The copper chaperone CopZ, from the Terrabacteria group, poses a mixed chemical problem. The site combines cysteines and a histidine with small residues, a tyrosine, a lysine and several glutamates, spread over helices and loops. A binder has to accommodate sulfur, exposed backbone and charge in one compact patch.

Target sequence: MAISEEKINVEGMSCGHCTAAVEKALAALAGVEKAVANLGEKNVTVTYDPGKTTKDDLVNAIEEEGYEVK

Starting 92-residue minibinder: SSRADEFVRMFARQFGMDVEEARATARRISSDDSFAPDLIAVLPAAEEIADTLGRKEAMKAMHALLERRGVSDDAFRIMHRLFHKMLKKRAQ

The binder initially meets CopZ through its helices 4 and 5. All structures, and every verdict on whether a swap strengthens, weakens or maintains binding, are computed rather than measured. Residues belong to the binder unless assigned to the target, CopZ.

## Mutant 1

Problem: K60F and A64R replace helix 4 residues without steady target contacts, while D73Y replaces a helix 5 aspartate hydrogen-bonded to CopZ's H17. What follows?

Solution: The trio is predicted to be beneficial and becomes the running best. F60 rests on CopZ's G12 and S14, and Y73 covers target H17, A20, A21 and K24, though D74 loses its salt bridge to that lysine. Rings lying over small residues may bury more surface, but no swap earns individual credit here.

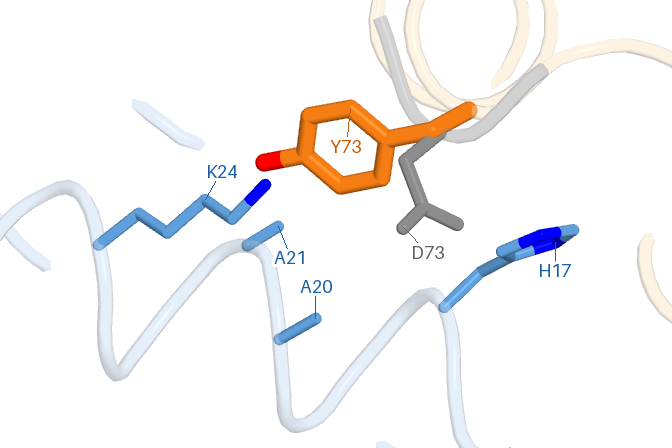
D73Y near target H17, A20, A21 and K24, with the old side chain gray, the new orange and target residues blue. Here and below, any dashes link polar atoms that lie close in one sampled model; some don't hold up in repeat predictions, and the text doesn't count them.

## Mutant 2

Problem: K56, in helix 4, forms a salt bridge with CopZ's E11. What does reversing its charge with K56E do?

Solution: The swap is predicted to be neutral and is not kept. E56 now sits near the like-charged target E11, suggesting that this pairing matters little.

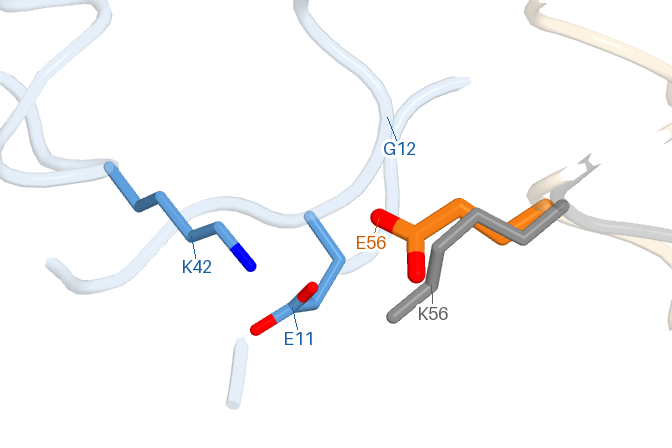
K56E with target E11, G12 and K42.

## Mutant 3

Problem: K56 pairs with CopZ's E11, F60 touches target G12 and S14, and helix 5's F76 lies against target C15, H17 and C18. How do K56L, F60L and F76Y fare?

Solution: They are expected to hurt greatly and are dropped. No reliable binding arrangement emerges. Tyrosine's hydroxyl might fit poorly beside the cysteines, but the leucines could also be responsible.

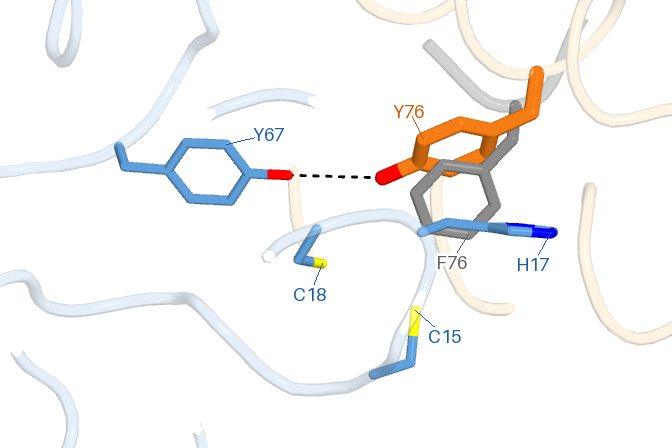
F76Y with target C15, H17, C18 and Y67.

## Mutant 4

Problem: G54 sits in a loop and has no lasting target contact. Does G54P matter?

Solution: It is expected to help and joins the running best. Proline gains no contact, and H84 loses a hydrogen bond to CopZ's G66 backbone, so contacts do not explain the gain. Proline's restricted backbone may steady the loop.

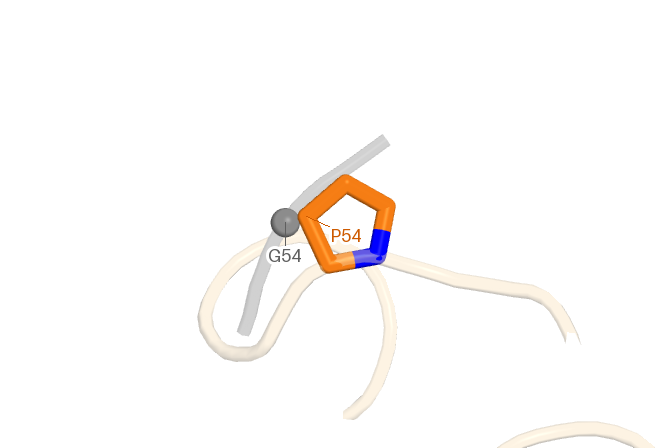
G54P, with no target residue close enough to draw.

## Mutant 5

Problem: In the running best, helix 4's H63 and R64 hydrogen-bond to CopZ's S14, H63 also touches target C18, and Y73 covers target A20, A21 and K24. What about H63L, R64L and Y73W?

Solution: This mutant is predicted to be strongly deleterious and is discarded. Its placement on CopZ is uncertain. Leucine side chains cannot hydrogen-bond to serine, a plausible cause, although tryptophan's bulk may contribute.

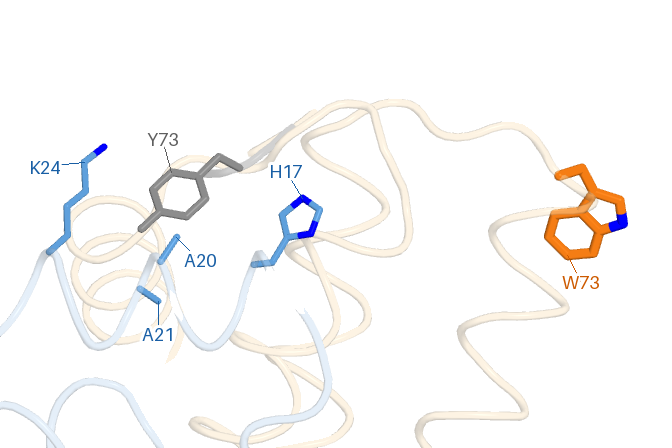
Y73W laid onto the earlier design's pose, with target H17, A20, A21 and K24.

## Mutant 6

Problem: R69, in helix 4, has no steady partner on CopZ. How does R69K compare?

Solution: The prediction is neutral, so R69 stays. Lysine also finds no partner and preserves the charge, probably changing little.

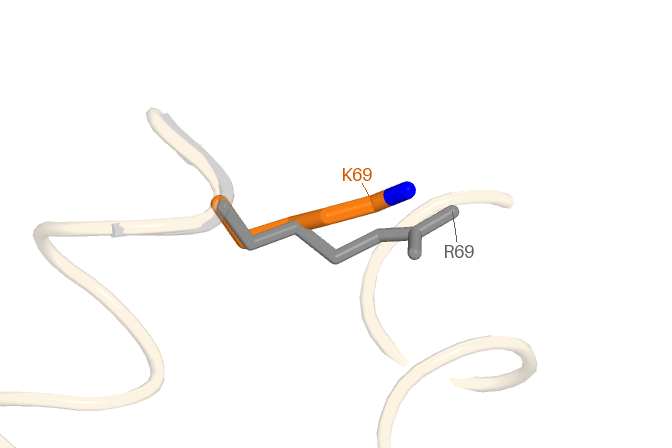
R69K, with no target residue in drawing range.

## Mutant 7

Problem: M10A shortens a helix 1 residue that makes no persistent target contact. What is the effect?

Solution: It is expected to hurt, and M10 is retained. The interface offers no explanation, since alanine makes no contact either. Methionine may support the binder's own fold.

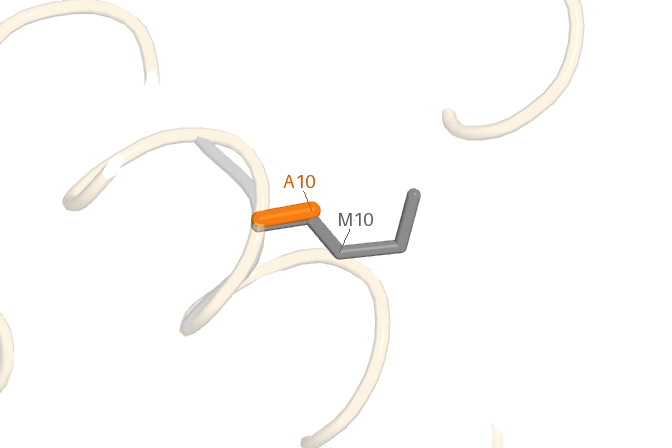
M10A, too far from the target for its residues to appear.

## Mutant 8

Problem: E67, in helix 4, touches CopZ's C15. In helix 5, F76 meets target C15, H17 and C18, and R81 salt-bridges target E65. What do E67H, F76Q and R81M do?

Solution: Together they are predicted to be highly deleterious, leaving the running best unchanged. The complex cannot be modelled reliably. Losing the ring over the cysteines or the charge facing the glutamate could each be costly.

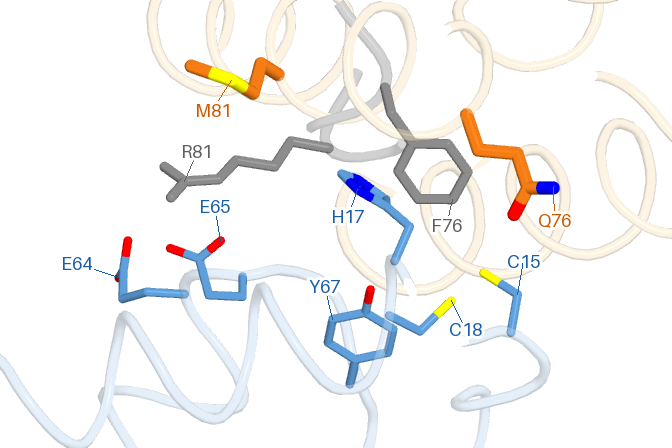
F76Q and R81M with target C15, H17, C18, E64, E65 and Y67.

## Mutant 9

Problem: T25, in helix 2, lacks steady contact with CopZ. What comes of the more hydrophobic T25I?

Solution: The swap is predicted to be deleterious and is set aside. I25 gains no target contact, while R64's hydrogen bond to CopZ's S14 disappears, perhaps through an indirect shift in helix packing.

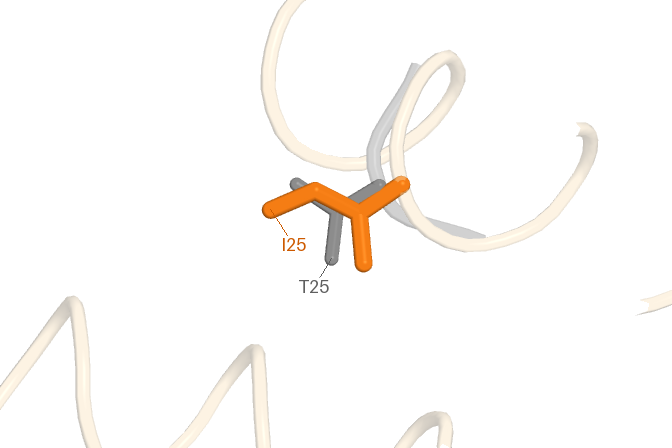
T25I, with no target residue near enough to show.

## Mutant 10

Problem: I29 is a loop residue without a regular target partner. What comes of the more polar I29T?

Solution: This swap is expected to help and is carried forward. T29 has no partner either, so contacts leave the result unexplained. A smaller, polar residue may suit this loop.

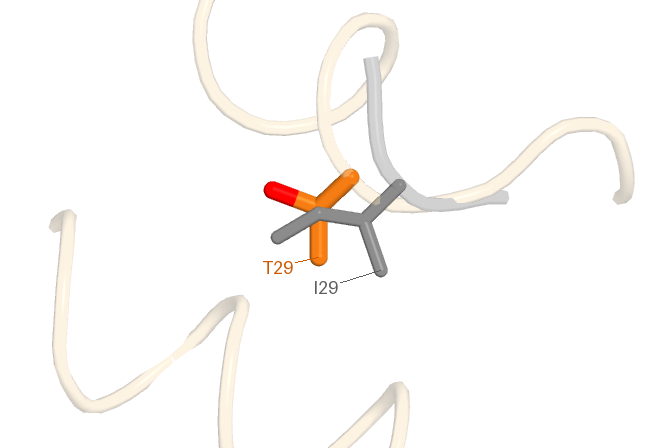
I29T, with no target residue within drawing distance.

## Mutant 11

Problem: Loop residue R28 grazes CopZ's E64, F60 covers target G12 and S14, and E67 touches target C15. How do R28Y, F60H and E67K fare?

Solution: They are expected to hurt badly and are rejected. Y28 has no steady contact, H60 only brushes CopZ's S14, and K67 still touches target C15. R27 gains contacts with target E64 and E65, but R64, H80 and R81 lose hydrogen bonds. Those losses and thinner packing at position 60 may outweigh the gain.

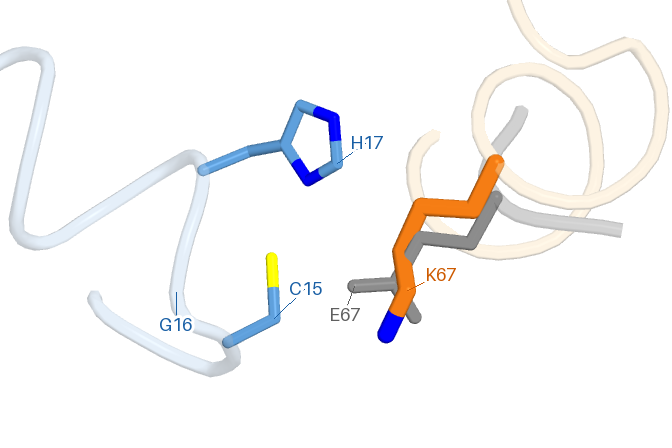
E67K with target C15, G16 and H17.

## Mutant 12

Problem: R64 hydrogen-bonds to CopZ's S14. What happens when R64A restores the starting residue?

Solution: The reversal is predicted to be deleterious, so R64 remains. Alanine loses the serine contact, and R81 releases CopZ's E64 backbone. Arginine's reach and hydrogen bonding appear to be worth more than the contacts E67 and Y73 gain with target H17.

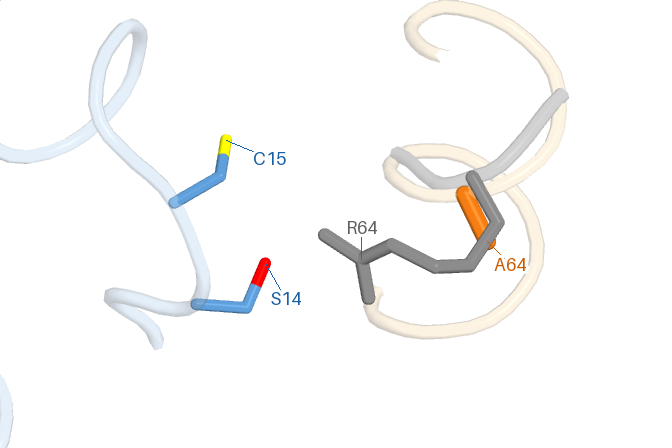
R64A with target S14 and C15.

## Mutant 13

Problem: H80, in helix 5, hydrogen-bonds to the backbone of CopZ's E65 and G66 and lies against target G66 and Y67. What does H80M do?

Solution: It is expected to hurt severely and is not adopted. Methionine still touches target Y67 but cannot replace the backbone bonds, and contacts rearrange elsewhere, with F60 and R64 leaving target S14. Histidine's polar ring probably helps position the whole binder.

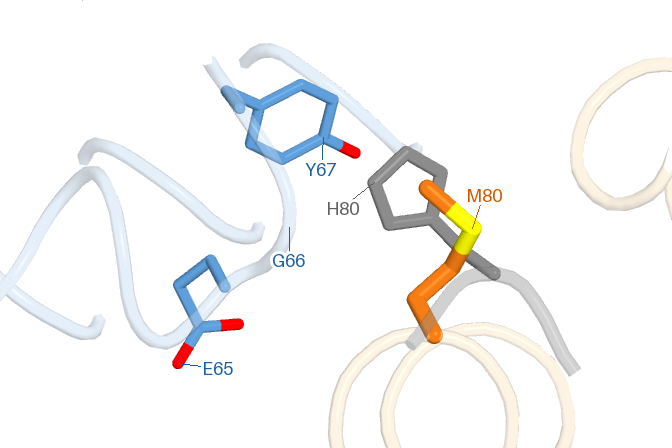
H80M with target E65, G66 and Y67.

## Mutant 14

Problem: A24, in helix 2, has no steady target contact. Y73 covers CopZ's A20, A21 and K24, helix 5's H84 touches target G66, and both hydrogen-bond to the target's backbone. What about A24R, Y73D and H84A?

Solution: The combination is predicted to be beneficial and becomes the running best. D73 regains its hydrogen bond to CopZ's H17, A84 still touches target G66, and R24 finds no partner. Several backbone bonds vanish, so contacts do not readily explain the gain, but both rings appear dispensable in this combination.

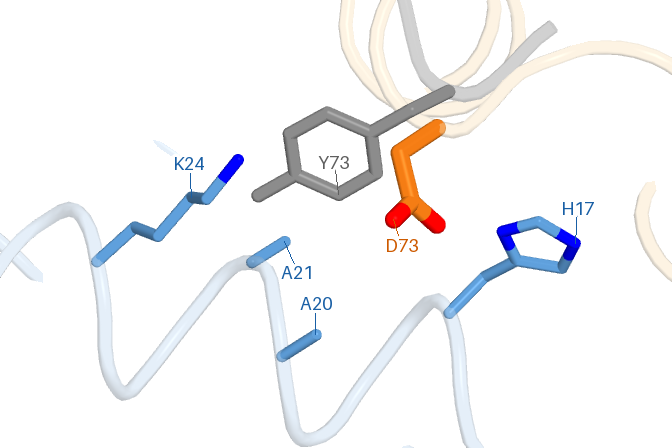
Y73D with target H17, A20, A21 and K24.

## Mutant 15

Problem: H63 hydrogen-bonds to CopZ's S14 and leans on target C18. How does H63D compare?

Solution: It is expected to hurt, so H63 stays. Aspartate keeps the serine bond but loses the cysteine contact. The ring's packing probably matters, though the added negative charge may also be unwelcome.

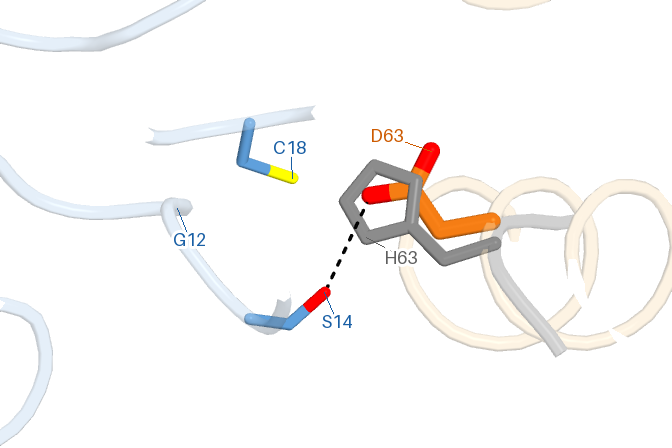
H63D with target G12, S14 and C18.

## Mutant 16

Problem: Helix 4's R55 salt-bridges CopZ's E68, helix 5's R77 touches target A21 and pairs with target E65, and H80 holds target G66 and Y67. What do R55K, R77Y and H80R do?

Solution: They are predicted to be sharply deleterious and are dropped. With no dependable model of the complex, the cause is uncertain. Removing R77's charge and replacing H80's compact ring are both plausible explanations.

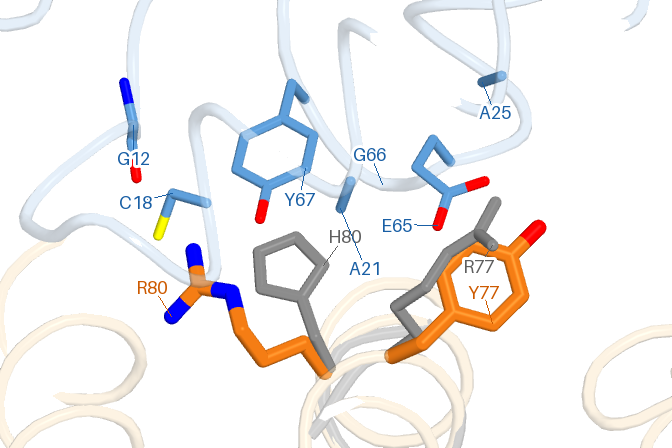
H80R and R77Y with target residues including A21, E65, G66 and Y67.

## What CopZ wants from a binder

Mutant 14 is the overall best, predicted to be far better than the start. It carries A24R, I29T, G54P, K60F, A64R and H84A, with position 73 back to aspartate.

Final sequence: SSRADEFVRMFARQFGMDVEEARRTARRTSSDDSFAPDLIAVLPAAEEIADTLPRKEAMFAMHRLLERRGVSDDAFRIMHRLFAKMLKKRAQ

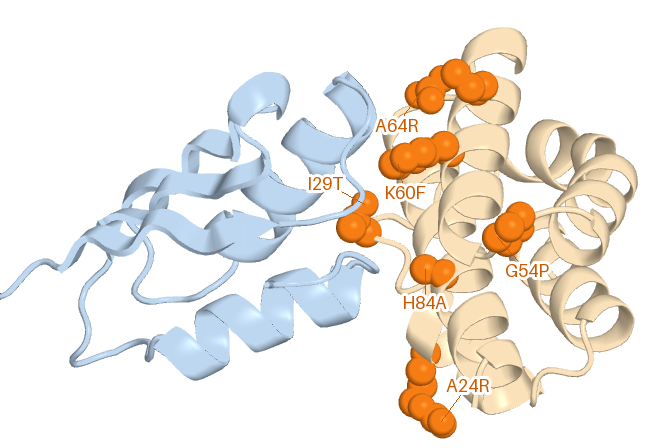
The final complex, with the target pale blue, the binder pale orange and side chains that differ from the start as orange spheres.

The predictions favor rings around the target's cysteines: F60 over CopZ's G12 and S14, H63 against target S14 and C18, and F76 across target C15, H17 and C18. Support for the phenylalanines comes only from combined swaps. Single swaps support H63, the long hydrogen-bond donor R64 at target S14, and especially H80 at the target's G66 backbone.

Around this core, the favored design places R27, R55, R77 and R81 against the acidic patch of CopZ's E64, E65 and E68, while E67 touches target C15 and D73 bonds to target H17. Charge at position 56 seems unimportant, and position 84 can be small.

Away from the interface, the predictions favor P54 and T29 in loops and disfavor M10A and T25I. At the interface, they argue against replacements that keep only half of a histidine's role, whether packing without the hydrogen bonds at position 80 or the hydrogen bond without the packing at position 63.